# Mutations in a nanobody designed against a Spodoptera RWD domain-containing protein

The target was an RWD domain-containing protein from Spodoptera, or possibly one domain of it. The site was largely helical, with hydrophobic side chains bordered by glutamates. All structures and binding outcomes here were computed, not measured.

Target sequence: METDNLTKQDEEIEALSAIYGDDWAMESDKTRSYSIKILEKEYEVVLYVTMPEDYPSQSPPSYEFSAPWMDRKDKSELHQALDEIYLENIGECVVFQWVEKIREVLQTIKPKKRREVNERTKSKSPPTVSSDTSLKCSY

Starting nanobody, numbered sequentially: QVQLVESGGGLVQAGDSLRLSCAASGRTDSIFWMGWFRQAPGKERERVASIFLSSGSIDYADSVKGRFTISRDNAKRTLYLQMNTLKPEDTAVYYCAAVLRGLRAYWGQGTQVTVSS

Backbone model:
Amino acid sequence: METDNLTKQDEEIEALSAIYGDDWAMESDKTRSYSIKILEKEYEVVLYVTMPEDYPSQSPPSYEFSAPWMDRKDKSELHQALDEIYLENIGECVVFQWVEKIREVLQTIKPKKRREVNERTKSKSPPTVSSDTSLKCSY
Amino acid sequence: QVQLVESGGGLVQAGDSLRLSCAASGRTDSIFWMGWFRQAPGKERERVASIFLSSGSIDYADSVKGRFTISRDNAKRTLYLQMNTLKPEDTAVYYCAAVLRGLRAYWGQGTQVTVSS
């Protein structure tokens, strides 16, 4: 039998509120919608989540993020990274892991420098170390 | 289960220092975040200082930055808050909190800090 989704959501909300303090806000209690402001260096992303009744047992939260400075490719890669985190943690609370992934991305974004003399420039970069996925909401 | 026990509060004069301790016991090996909070009479509880245990990343509220220092003793599972240059505005009950794997939060009972002018 599934454990109470609302109880797990309330536990995650309490933990996120403690960890992120003033950067976490309730947007609507009725729809269980929240925002988390993520600032690294001078880059800011705001993550918006809505927790449906079947979260975490059967669905992820709905989410959007606001990062108007971020180009379309980076936004697409971030969407994919967040979706992959959910797929690796089906049945578990994932909002903390999403926030920490965004923080990791913001720490590694490089300023754009577009002067290339040679088409064969060393544009490849090795994979960066991913965030730890051991943090989960459920027991 | 985790228990958190704060100590070190008391009555002091403005300008004095205090060091708070928070001893964690029980199944502490899955704690990944700890923090200090305070609640003054008639105000909402606010975060004062926090630390992620694996990375060592530390954060302070603006009102205490430069005056308070969070630290820990991994061997004893103890969190500290060194409070220097105390002001009457720092008067509050101070709480220790810990967040574990599974994102469950635990709170201590609090310790009173009173700073008279």
């Amino acid at each position: 039998m599934e454990t109470d989704n609302l109880t797990k959501q309330d536990e995650e909300i309490e933990a996120l509120s403690a960890i992120y303090g003033d950067d976490w806000a309730m947007e609507s209690d009725k729809t269980r919608s929240y925002s988390i402001k993520i600032l690294e260096k001078e880059y800011e992303v705001v993550l918006y989540v809505t927790m449906p009744e079947d979260y975490p047992s059967q669905s992820p939260p709905s989410y959007e993020f606001s990062a108007p400075w971020m180009d379309r490719k980076d936004k697409s890669e971030l969407h994919q990274a967040l979706d992959e985190i959910y797929l690796e943690n089906i049945g578990e609370c994932v909002v903390f892991q999403w926030v920490e992934k965004i923080r990791e991305v913001l720490q590694t974004i490089k300023p754009k420098k577009r002067r290339e003399v040679n088409e064969r420039t060393k544009s490849k970069s090795p994979p960066t170390v991913s965030s730890d996925t051991s943090l989960k909401c459920s027991y | 289960q985790v228990q958190l026990v704060e100590s070190g509060g008391g009555l002091v004069q403005a300008g004095d220092s205090l060091r708070l301790s928070c001893a964690a016991s029980g199944r502490t090996d899955s704690i990944f975040w700890m923090g200090w909070f305070r609640q003054a009479p008639g105000k909402e509880r606010e975060r004062v200082a926090s630390i992620f245990l694996s990375s060592g990343s530390i954060d302070y509220a603006d009102s205490v930055k430069g005056r308070f220092t969070i630290s820990r003793d991994n061997a004893k599972r103890t969190l500290y808050l060194q409070m220097n240059t105390l002001k009457p505005e720092d008067t509050a009950v101070y709480y220790c909190a810990a967040v574990l794997r599974g994102l469950r939060a635990y709170w201590g009972q609090g310790t009173q800090v009173t700073v008279s002018s």

Initially, binder F32, W33, F37, F52, V99 and L103 covered a patch comprising target A15, A18, I19 and F96. From the binder framework, R47 hydrogen-bonded to the target's I19 backbone, and W107 to target E14.

## Step 1: W to F at position 33, G to V at 102, A to H at 105

In CDR1, W33 had contacted target A18 and I19; in CDR3, A105 had met target E14, while G102 lacked a steady partner. With these mutations, predicted binding came out far weaker than for the starting design. No reliable pose emerged, leaving the cause unresolved.

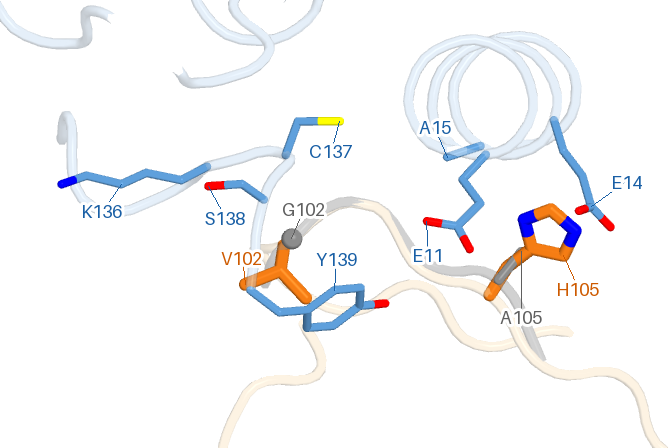
Mutations to H105 and V102 (orange; old side chains gray), overlaid on the earlier pose near target E11, E14 and A15 (blue). In every panel, a dashed line is a polar contact in that particular model; the text follows the consensus of the predictions, so the two can differ.

## Step 2: W to F at position 33

This mutation alone shrank the ring lying against target A18 and I19. Introducing it decreased predicted affinity. The binder could not be placed confidently; tryptophan's broader surface may cover these residues better.

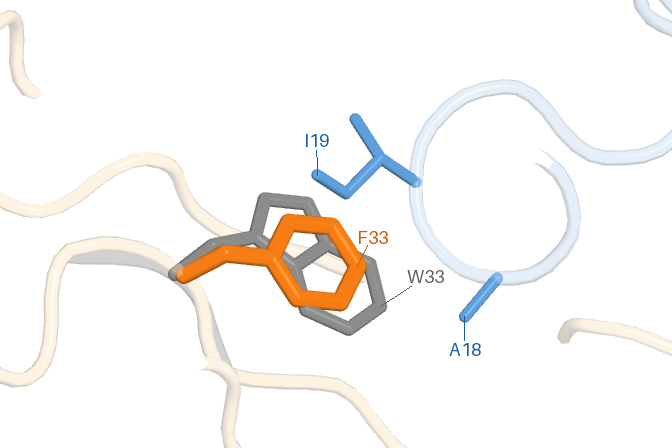
W to F at position 33, overlaid on the earlier pose beside target A18 and I19.

## Step 3: R to W at position 104

An aromatic ring replaced CDR3's R104, which had no stable target contact. This binder was a far weaker predicted hit than the running best. Its pose was uncertain, and the contacts offered no explanation.

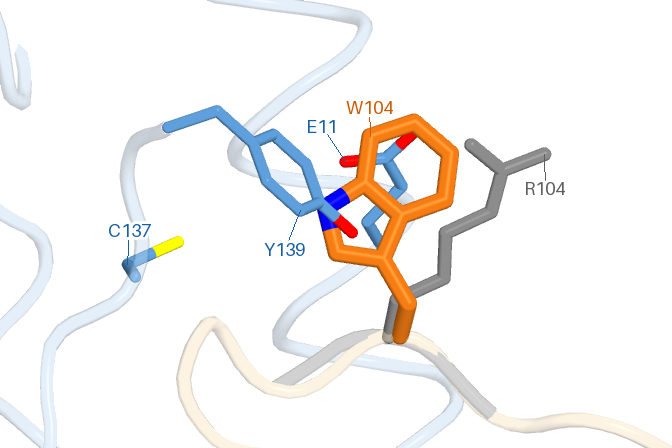
R to W at position 104, superimposed on the earlier pose near target E11.

## Step 4: V to I at position 99, L to N at 103

In CDR3, V99 had touched target A15 and I19, and L103 target E12, A15 and F96. The computed outcome was a large loss of binding. No dependable pose remained; polar asparagine may suit the patch poorly, although isoleucine's bulk could also have contributed.

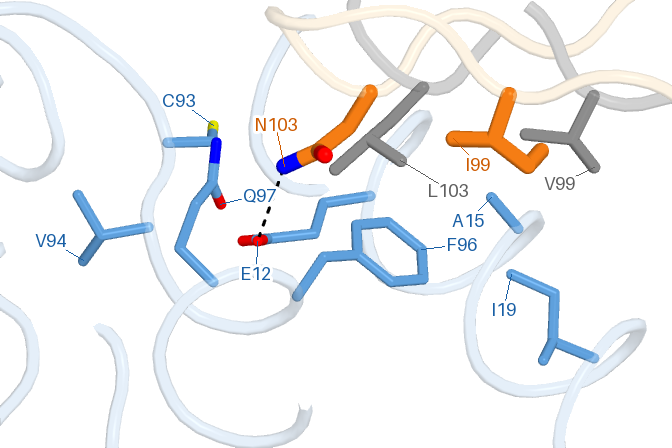
Mutations to I99 and N103, with target E12, A15, I19 and F96.

## Step 5: R to Y at position 101, L to I at 103, A to T at 105

CDR3's R101 had lacked a steady partner, whereas L103 had touched target E12, A15 and F96, and A105 target E14. The variant gained predicted affinity and became the running best. Binder T105 retained the E14 contact and hydrogen-bonded to the target's A15 backbone, a possible but unisolated benefit. Binder I103 met only target F96, and Y101 made no lasting contact.

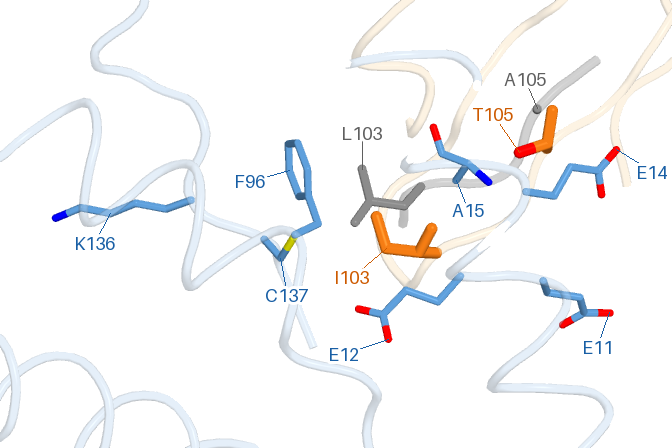
Mutations to I103 and T105, with target E14, A15 and F96.

## Step 6: F to L at position 32

CDR1's F32 had rested against target I19 and F96. With leucine, modelled binding came out far weaker than for the running best. The pose became uncertain, suggesting that this particular design relied on the ring.

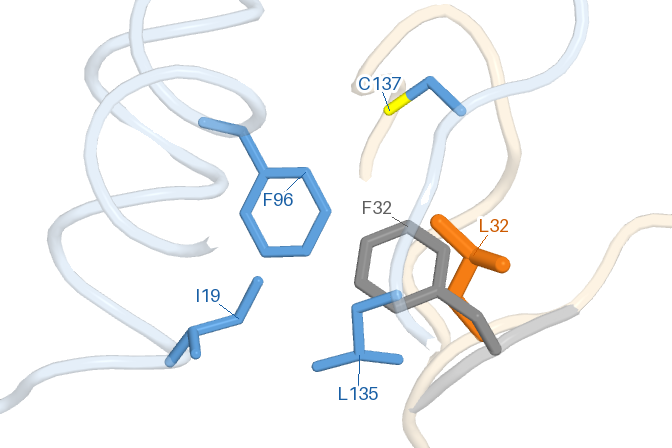
F to L at position 32, overlaid on the earlier pose beside target I19 and F96.

## Step 7: S to R at position 57, R to V at 104

CDR2's S57 had no steady contact, while binder R104 by now formed a salt bridge with target E11. Introducing both mutations increased predicted affinity, and they were carried forward. The pose shifted: binder V104 only grazed E11, and binder R57 lay against target R103 despite their like charges. These contacts did not readily explain the gain.

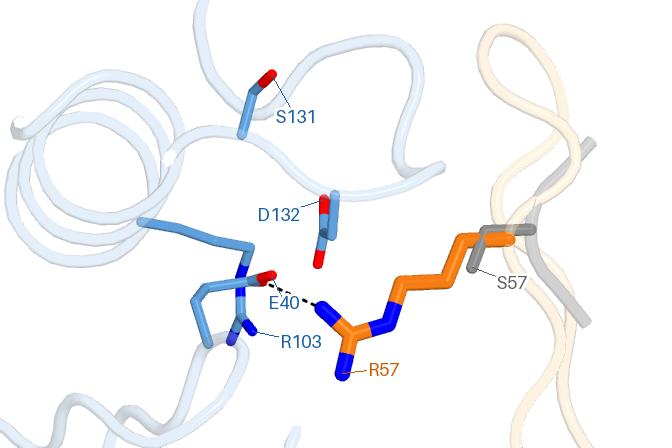
S to R at position 57, with target E40 and R103.

## Step 8: I to L at position 103

Leucine returned in place of binder I103, which had been touching target E12 and F96. This binder was a stronger predicted hit and became the running best. L103 kept both contacts and added target A15, suggesting that leucine's branching, farther from the backbone, fitted better.

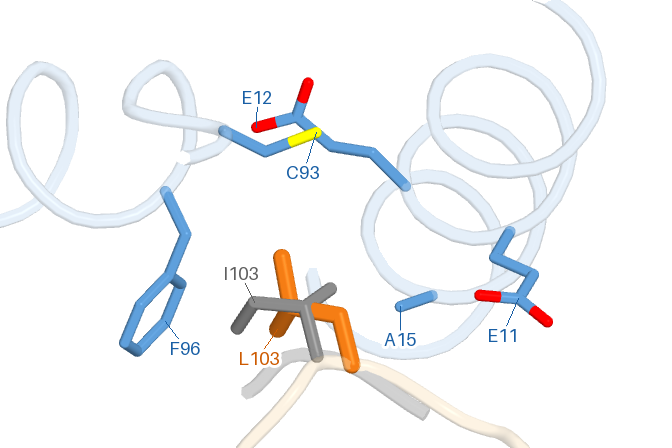
I to L at position 103, with target E12, A15 and F96.

## Step 9: F to L at position 32, G to S at 102

Binder F32 had contacted target I19 and F96, and G102 had brushed target E11. The computed outcome was a gain in binding, and both mutations were kept. Binder L32 touched only F96, and S102 had no stable partner, leaving the gain unexplained. The contrast with step 6 suggested that leucine's effect depended on the serine or the intervening mutations.

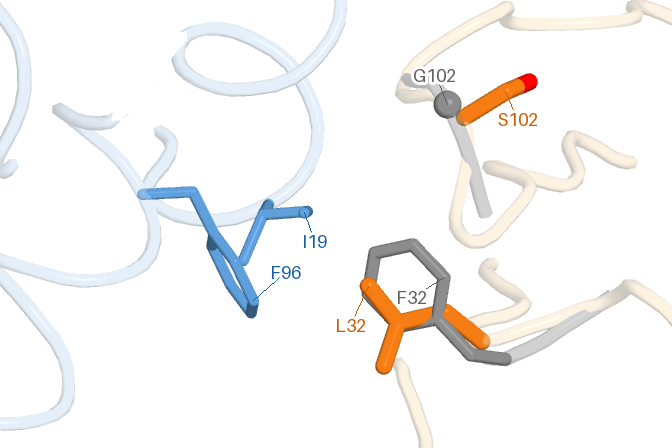
Mutations to L32 and S102, with target I19 and F96.

## Step 10: R to Y at position 57, L to R at 103, V to T at 104

Binder R57, still against target R103, had acquired a salt bridge with target E100. Binder L103 had covered target E12, A15 and F96, while V104 skimmed target E11. The variant showed a large loss of predicted affinity. No reliable pose formed, perhaps because the salt bridge was removed and a charge entered the hydrophobic patch.

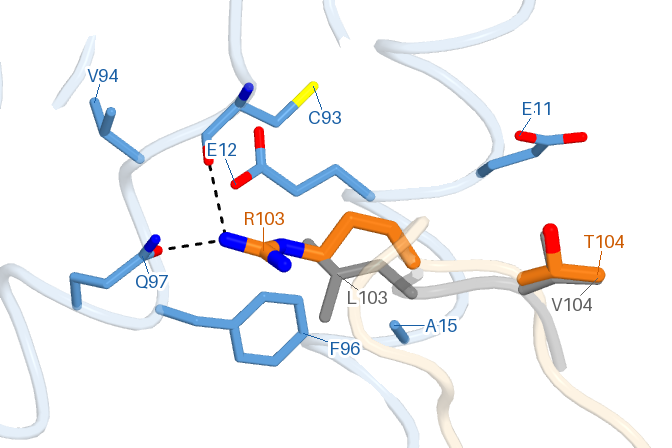
Mutations to binder R103 and T104, with target E11, E12, A15 and F96.

## Step 11: L to D at position 32, L to I at 103

Both binder leucines had touched target F96, with L103 also reaching target E12 and A15. With these mutations, predicted binding came out far weaker than for the running best. Binder D32 set a charge against F96, probably unfavorably, and I103 met target E12 and C93. Binder F52 gained contact with target E100, but R57 lost its salt bridge and T105 its contact with target E14.

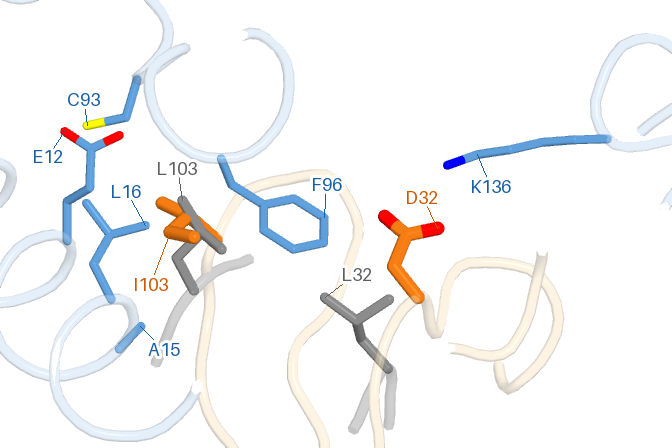
Mutations to D32 and I103, with target E12, C93 and F96.

## Step 12: L to P at positions 32 and 103

Prolines replaced the same two leucines on target F96. Introducing them sharply decreased predicted affinity. Binder P32 retained F96, but P103 touched only target E12 and A15. Binder F52 and V99 changed partners and R57 lost its salt bridge, consistent with proline reshaping the loops.

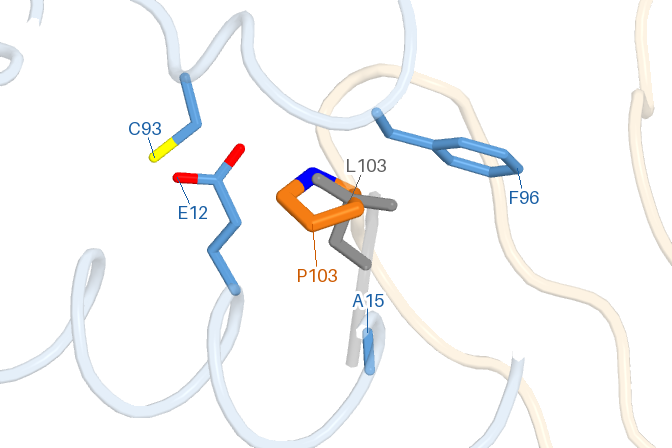
L to P at position 103, with target E12, A15 and F96.

## Step 13: L to Y at position 103, T to Y at 105

Binder L103 had contacted target E12, A15 and F96, and T105 target E14. The binder with both tyrosines was a far weaker predicted hit than the running best. Y103 hydrogen-bonded to target E12 and the F96 backbone, while Y105 met target A15. However, the pose shifted and binder W107 lost its hydrogen bond to E14, suggesting that the bulky rings displaced the binder.

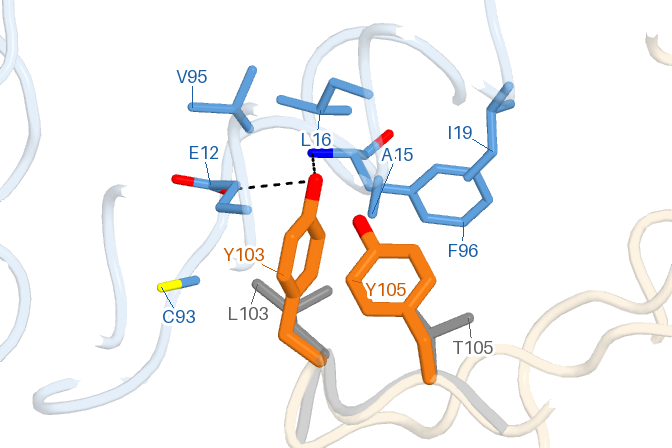
Mutations to Y103 and Y105 near target E12, A15 and F96, with the old binder overlaid on the new pose.

## Step 14: L to V at position 32, R to D at 57

Binder L32 had touched target F96, and R57 target E100 and R103. Predicted affinity fell steeply for this variant. Binder V32 scarcely reached F96, and D57 only brushed target Q107. Both were probably too short, and aspartate could not pair with E100.

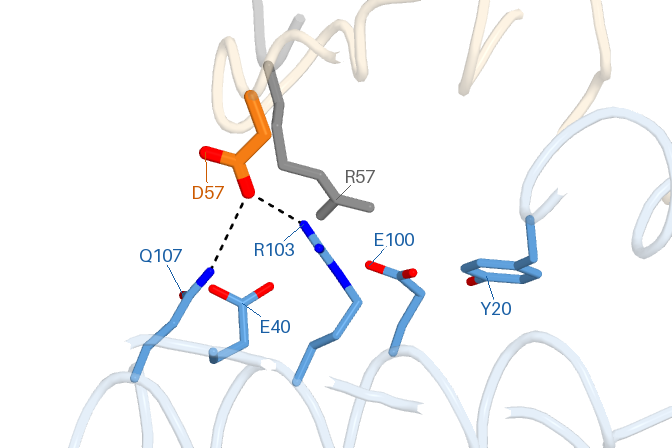
R to D at position 57, with target E100, R103 and Q107.

## Step 15: W to Y at position 33, R to Q at 57, V to W at 99

Binder W33 and V99 had together covered target A15, A18 and I19, while R57 paired with target E100. With these mutations, computed binding came out far weaker than for the running best. The pose was unresolved; crowding at 99, a smaller ring at 33 or the missing charge could have contributed.

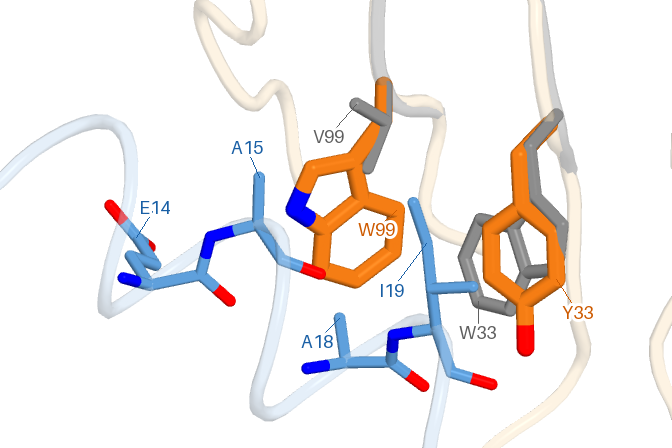
Mutations to Y33 and W99, overlaid on the earlier pose beside target A15, A18 and I19.

## Step 16: D to S at position 29, L to M at 103, V to R at 104

CDR1's D29 had lacked steady contacts, binder L103 had met target E12, A15 and F96, and V104 had grazed target E11. Introducing the mutations left predicted affinity essentially unchanged, so the running best stood. Binder M103 preserved leucine's contacts, R104 restored the E11 salt bridge, and S29 remained unengaged. Methionine's similar size and hydrophobicity may explain the tolerance.

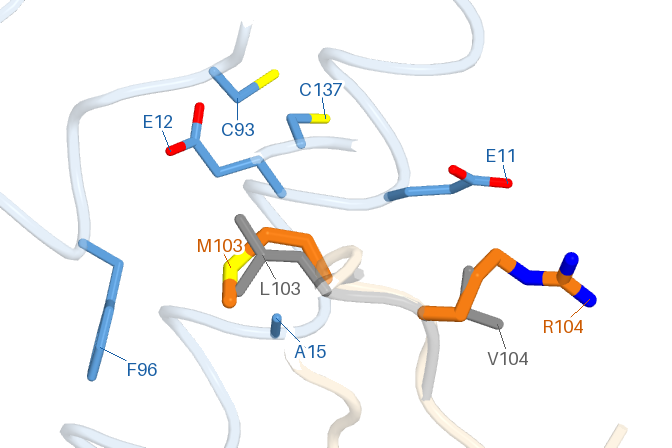
Mutations to M103 and R104, with target E11, E12, A15 and F96.

## Step 17: F to Y at position 52, V to E at 99

CDR2's F52 had lain against target I19 and F96, and binder V99 against target A15 and I19. The predicted outcome was a large loss of binding. No trustworthy pose emerged, plausibly because burying a carboxylate or hydroxyl in this patch was costly.

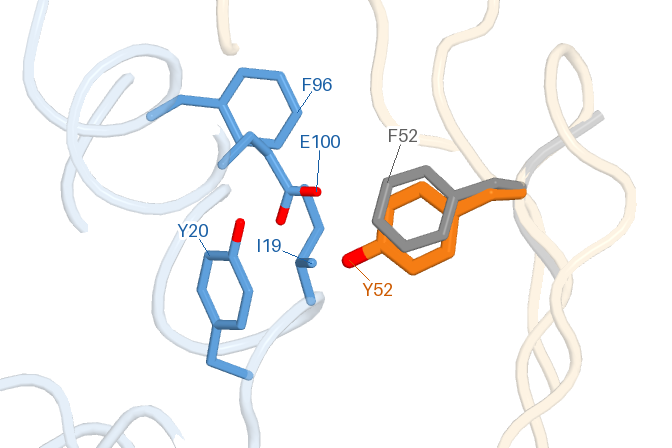
F to Y at position 52, overlaid on the earlier pose near target I19, Y20 and F96.

## The best design and the target's preferences

The best design came from step 9 and was predicted to bind far better than the start. It carried L32, R57, Y101, S102, V104 and T105.

Final sequence: QVQLVESGGGLVQAGDSLRLSCAASGRTDSILWMGWFRQAPGKERERVASIFLSSGRIDYADSVKGRFTISRDNAKRTLYLQMNTLKPEDTAVYYCAAVLYSLVTYWGQGTQVTVSS

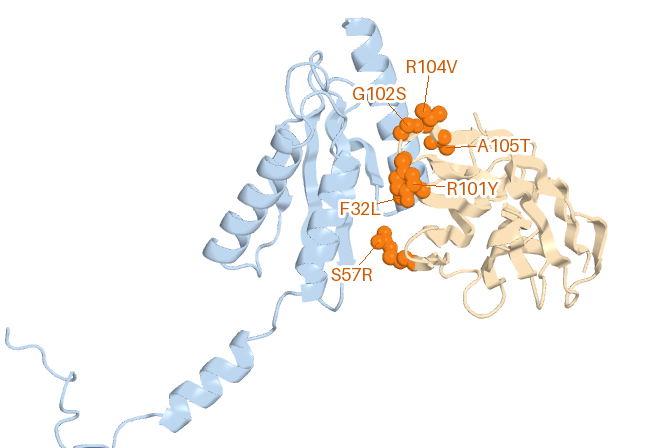
The final complex, with the target pale blue, the binder pale orange and mutated side chains as orange spheres.

The predictions favored hydrophobic coverage of target A15, A18, I19 and F96, supplied by the binder's aromatic W33, F37 and F52, compact V99, and L103, where methionine also appeared tolerable. Binder position 32 suited phenylalanine or leucine, depending on the surrounding sequence. Around this core, binder R47 bonded to the target's I19 backbone, T105 and W107 engaged target E14, and R57 paired with target E100. A salt bridge to target E11 appeared dispensable.

The predictions disfavored a smaller ring at binder position 33. Judging from combined mutations, they also argued against charged or polar residues in the core, prolines at 32 and 103, large rings at 99, 103 and 105, and replacing R57.